Designing a nanobody against a bacterial FAS1 domain-containing protein

Target: MKNLILTSALLLSGSAFAGGGSMVPSGNTIASIVANDPNFSTLLAAVQAAGLVDTLNSAGPFTVFAPTNAAFAKIPEADLNALLNDPAQLKALLLYHVVPGRVTAAQVTKLTSAKTVNGANINVSTSGGMVMINDATVTKADVRASNGVIHVIDTVLMP

Starting nanobody, numbered sequentially along the chain: QVQLVESGGGLVQAGGSLRLSCAASGFTFSNGRMAWYRQAPGKEREWVAAIVLEIDYTRYADSVKGRFTISRDNAKNTVYLQMNSLKPEDTAVYYCNVYYSTGDGPGEDYWGQGTQVTVSA

Co-folded model of the target and the binder:
């Protein structure tokens, strides 16, 4: 991961989102949770570069499979930089992490697949009590947001 | 209950244009996508174009890129498919699709009845 991306995400967490001008957030949207957790600084940069902040602040509801910085670190640096500099490709990738509705972990375990807002399916399985999305493991489930649910994953989902 | 009504199909000569409409009701535009699919006789239904309703994110099948444009009018709760430079291989029944969730639980697909498009040589 390039240092500048992490630094930019931290600066945004500290100032731009907390101040919100005259508005105080009454709950935590998916966008706000991503913006305020340093483990999602790369995801935040990607969401900003793809122009999806307003979408993740909208009413939804959505379920987001949110990769951590460690998940992004598994992507070769050159490939990640190419993605971050291609907003159309990046948007398609990020929308592959989003499904409509609040889909809790209990509901996810009843599925074998789900269609994402990208239109492509993710595969759902369980192994050893762990929920798997494609080859990614859900490491923390059912993080509640005002407009949906976040499931934290250890690998970026690739269509 | 989601209801989708397609219109605008018809007979057109190759090189011509048509605009399909899909009027949607019983659907919130906050978490879903709308798409056009088509099915030619004896073939599988295939995806043509999609729009994610809260953002201007559109996608097209390779066979229609540059010729077809998907758009929406949120005030009318309507999605359009502008089809230009039509070819005989575009002949099919065109179906409107909505994929969304009512709130709790996973999304579901909803389909219209279809509208026939016939492109003569």
């Amino acid at each position: 991961m390039k240092n500048l991306i992490l630094t930019s995400a931290l600066l945004l967490s500290g100032s731009a989102f907390a101040g919100g001008g005259s508005m105080v957030p009454s709950g935590n949207t998916i966008a706000s949770i991503v913006a305020n957790d340093p483990n999602f600084s790369t995801l935040l940069a990607a969401v900003q570069a793809a122009g999806l902040v307003d979408t993740l602040n909208s009413a939804g509801p959505f379920t987001v499979f949110a990769p951590t910085n460690a998940a992004f670190a598994k992507i070769p640096e050159a490939d990640l930089n190419a993605l971050l500099n291609d907003p159309a490709q990046l948007k398609a990738l990020l929308l592959y992490h989003v499904v409509p509705g609040r889909v809790t972990a209990a509901q996810v375990t009843k599925l074998t697949s789900a269609k994402t807002v990208n239109g492509a399916n993710i595969n759902v399985s369980t192994s050893g009590g762990m929920v798997m999305i494609n080859d990614a493991t859900v490491t923390k489930a059912d993080v509640r947001a005002s407009n949906g649910v976040i499931h934290v994953i250890d690998t970026v989902l690739m269509p | 209950q989601v209801q989708l009504v397609e219109s605008g199909g018809g007979l057109v000569q190759a090189g011509g244009s048509l605009r399909l409409s899909c009027a949607a009701s019983g659907f919130t535009f906050s978490n879903g996508r709308m798409a056009w699919y088509r099915q030619a006789p004896g073939k599988e239904r295939e995806w043509v174009a999609a729009i994610v309703l809260e953002i201007d994110y559109t996608r097209y099948a390779d066979s229609v890129k540059g010729r077809f444009t998907i758009s929406r009018d949120n005030a009318k709760n309507t999605v359009y498919l502008q089809m230009n430079s039509l070819k005989p291989e575009d002949t099919a029944v065109y179906y409107c699709n909505v994929y969304y969730s009512t709130g709790d639980g996973p999304g579901e697909d909803y389909w219209g009845q279809g509208t026939q498009v016939t492109v003569s040589a």

All structures and binding effects here are computed predictions, not measurements.

Is the V52L+G103R mutant predicted to strengthen or weaken binding relative to the starting design, our first parent?

Result: Predicted to weaken it greatly. In the parent, CDR2 residue V52 grazes target V117, and CDR3 residue G103 makes a backbone hydrogen bond with target R102. The mutant cannot be placed reliably. Crowding or repulsion between arginines might be responsible, but neither mutation is tested alone.

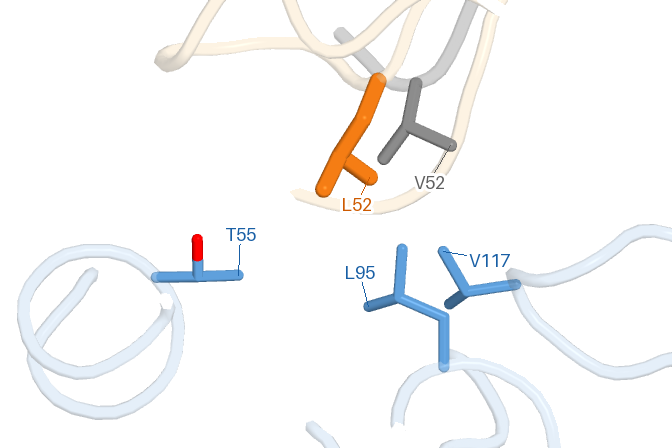
V52L beside target T55, L95 and V117, with the old side chain gray, the new one orange and target residues blue. Each close-up shows one of several predicted models, with close polar atoms joined by dashes; a bond that most other predictions lack is treated as absent in the text.

Is Y99H worse at binding the target than the parent?

Result: Yes, it is predicted to be much worse. In CDR3, Y99 rests against target P100 and K115 and hydrogen-bonds to the K115 backbone. Histidine keeps the packing but loses the bond, probably because it lacks the reach of tyrosine's hydroxyl.

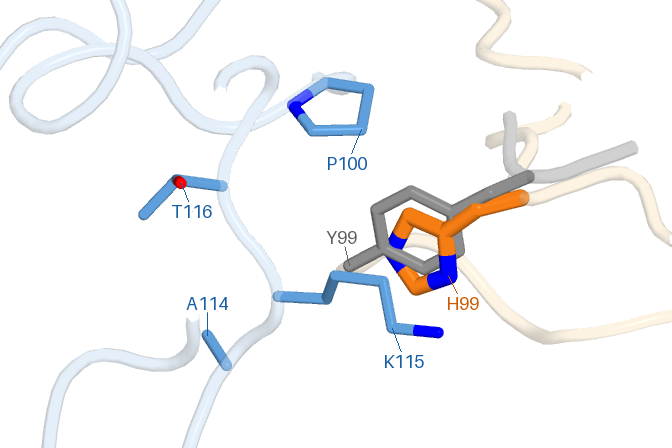
Y99H with target P100, K115 and T116.

How does I55V+Y57S compare with the parent in affinity?

Result: Its predicted affinity matches closely, and the parent stays. In CDR2, valine keeps I55's contacts with target L52 and T55 but loses L95. Serine gives up Y57's packing against target K91, A92 and L95, only brushing K91. New contacts, from binder E54 to target F62 and binder P106 to target V103, may compensate.

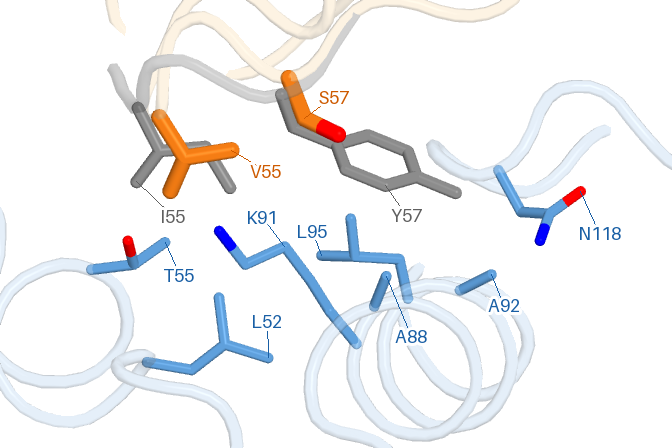
I55V+Y57S with target L52, T55, K91, A92 and L95.

Is N31Q affinity-enhancing, affinity-reducing or affinity-neutral?

Result: Strongly affinity-reducing, by prediction. In CDR1, N31 nestles against target G60, F62 and P100 and hydrogen-bonds to the P61 backbone. With glutamine, no dependable binding arrangement emerges. The amide chemistry is the same, so the extra methylene seems too much for a snug site.

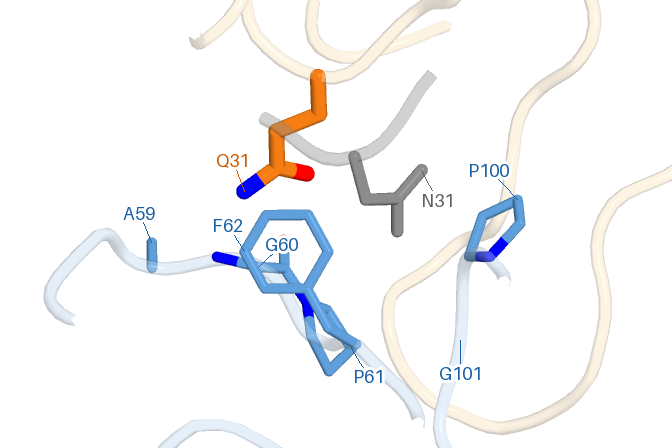
N31Q, laid onto the parent's pose, with target G60, P61, F62 and P100.

Should I55R+G107S strengthen or weaken binding?

Result: It is predicted to weaken it sharply. Binder I55 lies against target L52, T55 and L95, while G107 in CDR3 just skims target P100. The mutant's position is uncertain. A charged arginine plausibly suits those leucines poorly, though the serine could also contribute.

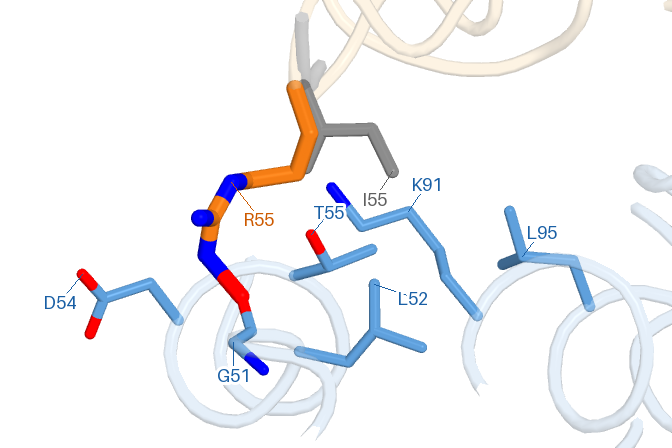
I55R with target L52, T55, K91 and L95.

Does Y57F bind worse than the parent?

Result: No, it is predicted to bind better, and it becomes the parent. Both rings lie against target K91, A92 and L95, so the contacts do not explain the gain. Perhaps removing the hydroxyl suits a surface made largely of aliphatic carbon.

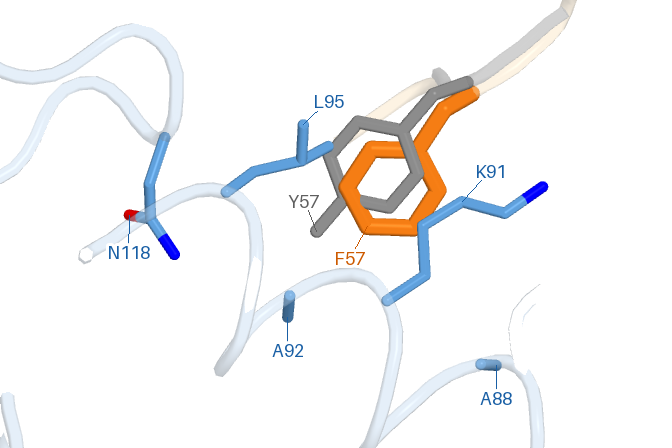
Y57F with target K91, A92 and L95.

How does the affinity of Y99I+D109Y compare with that of the parent?

Result: It is predicted to fall far short. Isoleucine still touches target P100 and K115 but cannot make Y99's hydrogen bond. Tyrosine replaces the salt bridge between CDR3 residue D109 and target K115 with simple packing, and CDR1 contacts shift too. Losing both polar links to K115 is a likely cause, though their shares cannot be separated.

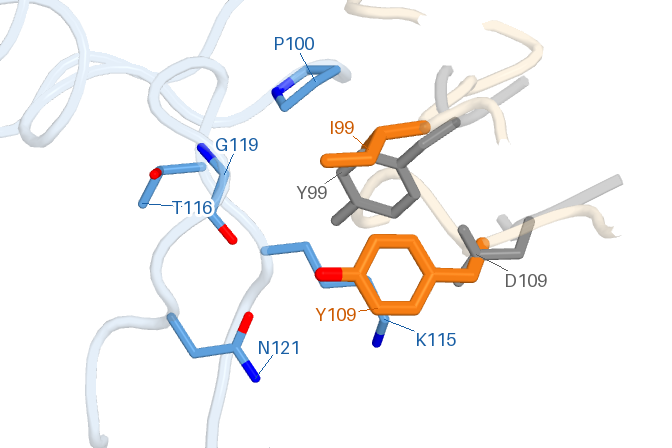
Y99I+D109Y with target P100, K115 and T116.

Which describes I55L+F57Y: affinity-enhancing, affinity-reducing or affinity-neutral?

Result: Affinity-reducing in the model. In this parent, I55 lightly touches target L52, T55, K91 and L95, whereas leucine holds no lasting contact. Tyrosine keeps F57's neighbours but undoes the earlier improvement, so the decline cannot be pinned on leucine.

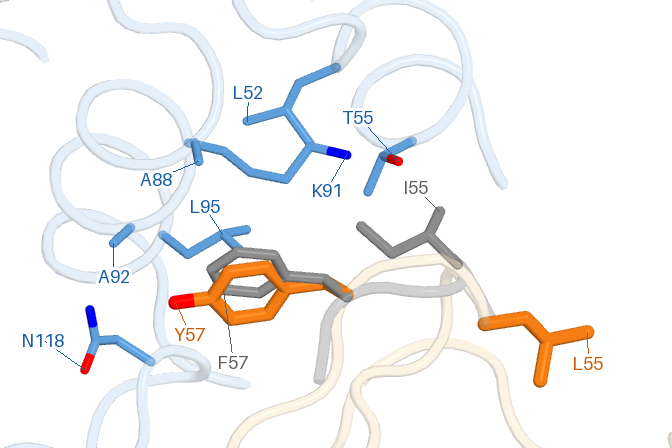
I55L+F57Y with target L52, T55, K91, A92 and L95.

Is Y99N expected to strengthen or weaken binding?

Result: Expected to weaken it severely. The mutant has no trustworthy placement on the target. Asparagine can hydrogen-bond, but it is probably too short to both cover target P100 and reach the K115 backbone as tyrosine does.

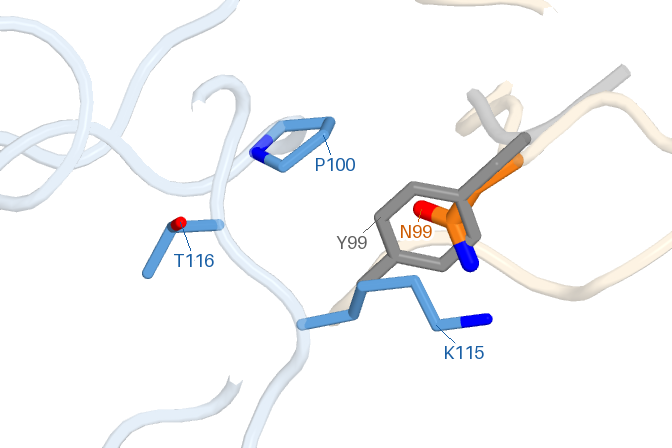
Y99N with target P100, K115 and T116.

Is R33I+I55L a worse binder than the parent?

Result: Yes, far worse by prediction. CDR1 residue R33 contacts target G119 and sits near the like charge of K115. Isoleucine removes that pairing and meets target V117 instead, while the new leucine leans on target T55 and L95. Binder Y37 gains a hydrogen bond to K115, but Y99 loses its bond to that residue's backbone, which may outweigh any relief from repulsion. Either mutation could be responsible.

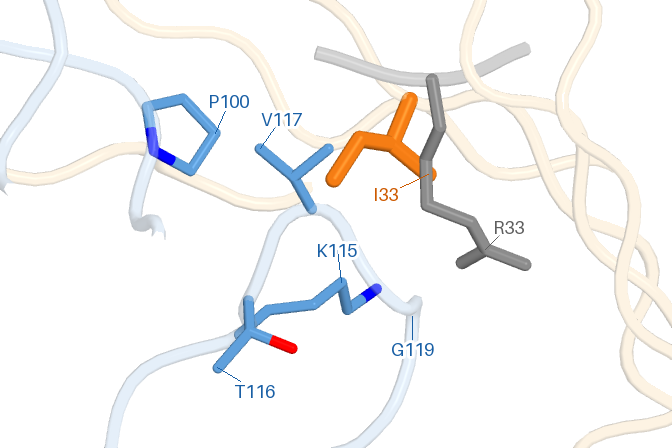
R33I with target K115, V117 and G119.

How does G32Y measure up to the parent in affinity?

Result: Its computed affinity is much lower. In CDR1, G32 sits at the edge of target P100 and V117. Tyrosine adds a hydrogen bond to the target G60 backbone, but binder S30 loses its own bond there and N31 loses its bond to target P61. The bulky ring appears to displace its neighbours.

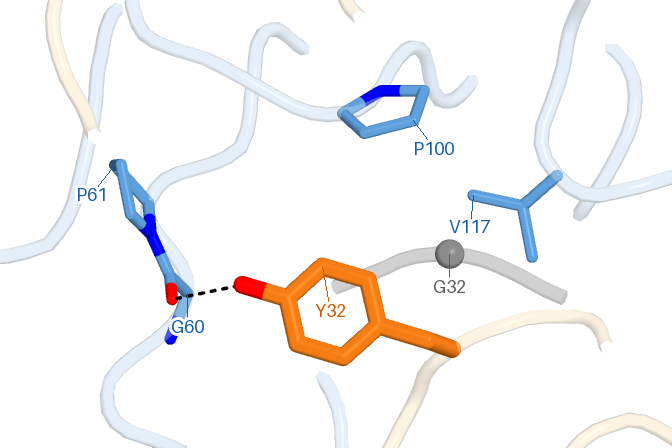
G32Y with target G60, P61, P100 and V117.

Would you class G105N as affinity-enhancing, affinity-reducing or affinity-neutral?

Result: Predicted to be affinity-reducing. In CDR3, G105 forms a backbone hydrogen bond with target R102. Asparagine loses it and only grazes target P100 through V103 and Q107, while binder D104 gains a backbone bond to Q107. The loop may accommodate a side chain of this size poorly.

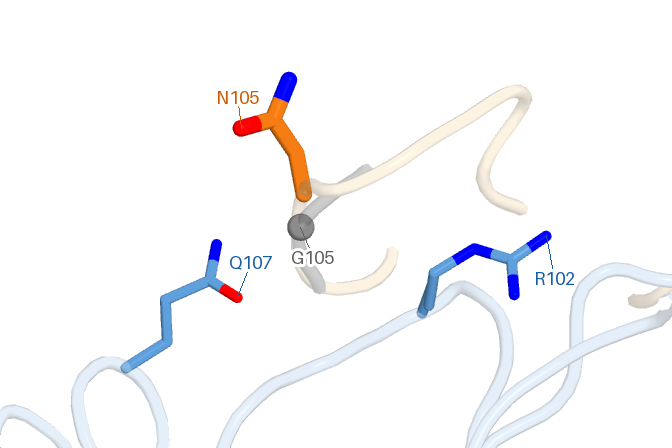
G105N with target R102 and Q107.

Is G32A+E54F predicted to strengthen or weaken binding?

Result: Predicted to strengthen it, and this mutant becomes the parent. Alanine gives up G32's faint contacts. In CDR2, E54 has no persistent partner, but phenylalanine settles against target T55, F62 and V117. Binder D56 also gains a backbone hydrogen bond to target K91. Covering a mostly hydrophobic patch is the likeliest explanation, although the two mutations are never separated.

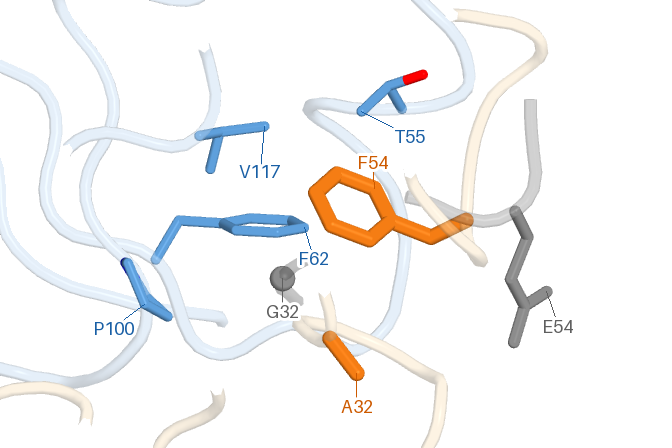
G32A+E54F with target T55, F62, P100 and V117.

Is G105A worse at binding than the parent?

Result: No, it is predicted to be equivalent, and the parent stays. Like asparagine, alanine loses the backbone bond to target R102 while binder D104 gains one to target Q107. That loss alone therefore seems not to explain G105N. Alanine's smaller size, or new packing between binder P106 and target V103, may make the difference, though the parents also differ.

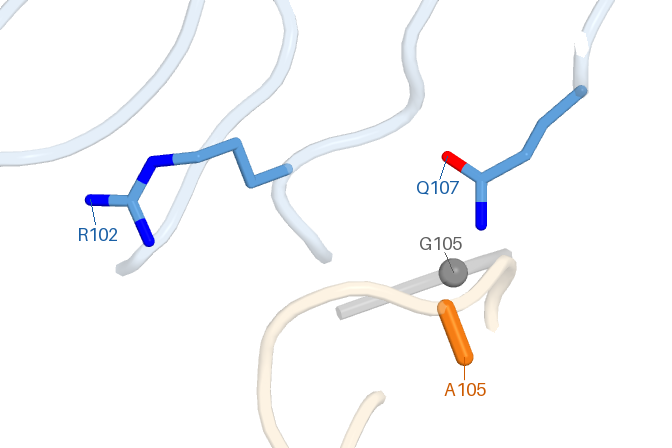
G105A with target R102 and Q107.

Where does D109E stand against the parent in affinity?

Result: The predictions match closely, so the parent is kept. Glutamate preserves the salt bridge to target K115 and adds some packing against it. Charge seems to matter more than length here, perhaps because lysine is flexible.

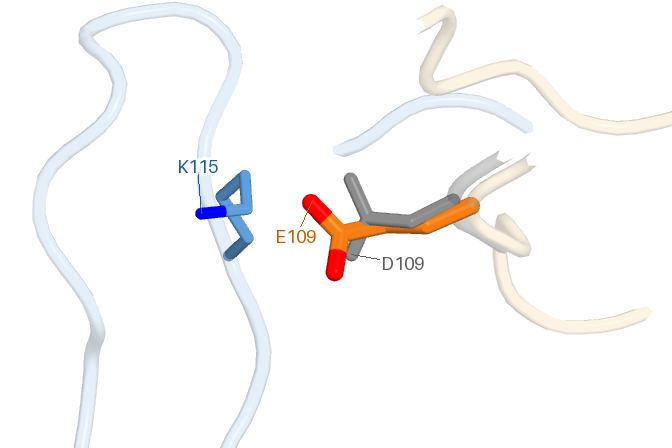
D109E with target K115.

Is Y100D+S101N affinity-enhancing, affinity-reducing or affinity-neutral?

Result: Heavily affinity-reducing in the prediction. In CDR3, Y100 makes glancing contact with target P100, and S101 sits against it. The mutant yields no reliable bound structure. Losing the ring might unsettle the loop, or asparagine might crowd the proline, but their effects cannot be told apart.

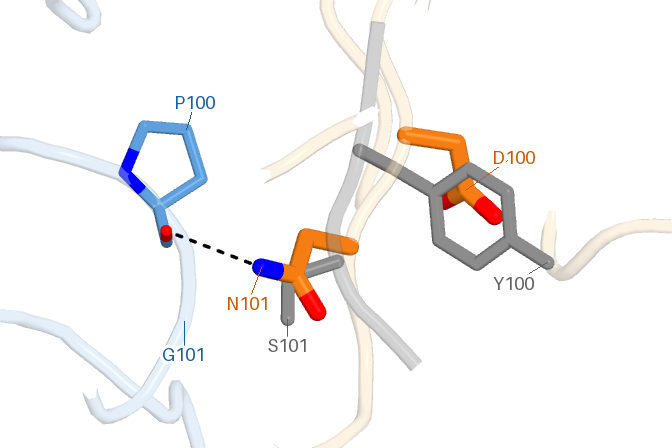
Y100D+S101N with target P100 and G101.

The best design carries G32A+E54F+Y57F. It is predicted to bind far better than the starting nanobody, and its interface is modelled with confidence.

Final sequence: QVQLVESGGGLVQAGGSLRLSCAASGFTFSNARMAWYRQAPGKEREWVAAIVLFIDFTRYADSVKGRFTISRDNAKNTVYLQMNSLKPEDTAVYYCNVYYSTGDGPGEDYWGQGTQVTVSA

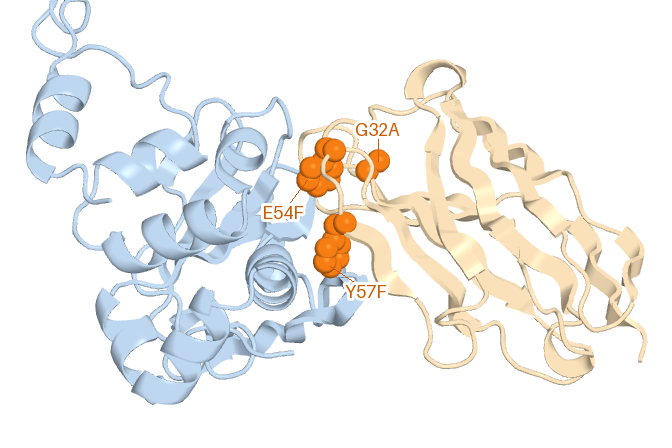
The final complex, with the target pale blue, the binder pale orange and the side chains that differ from the start as orange spheres.

On this target, the predictions favor hydrophobic side chains in CDR2: phenylalanine at binder position 54 against target T55, F62 and V117, and phenylalanine over tyrosine at 57 against target K91, A92 and L95. Between them, isoleucine at 55 meets target L52 and T55. Valine there is tolerated alongside Y57S, while leucine and arginine appear only in pairs predicted to bind worse.

The predictions also favor precise polar contacts around that patch. Binder N31 bonds to the target P61 backbone and Y99 to the K115 backbone, and every replacement tried at either position fares badly. Position 109 appears to want an acid, either aspartate or glutamate, for target K115. Binder S30 and R59, never mutated, hydrogen-bond to target G60 and N118.

Finally, the predictions favor glycine or alanine at binder positions 32 and 105, and argue against tyrosine at 32 or asparagine at 105. V52, R33, Y100, S101, G103 and G107 are safest left alone, although each is changed only as part of a pair.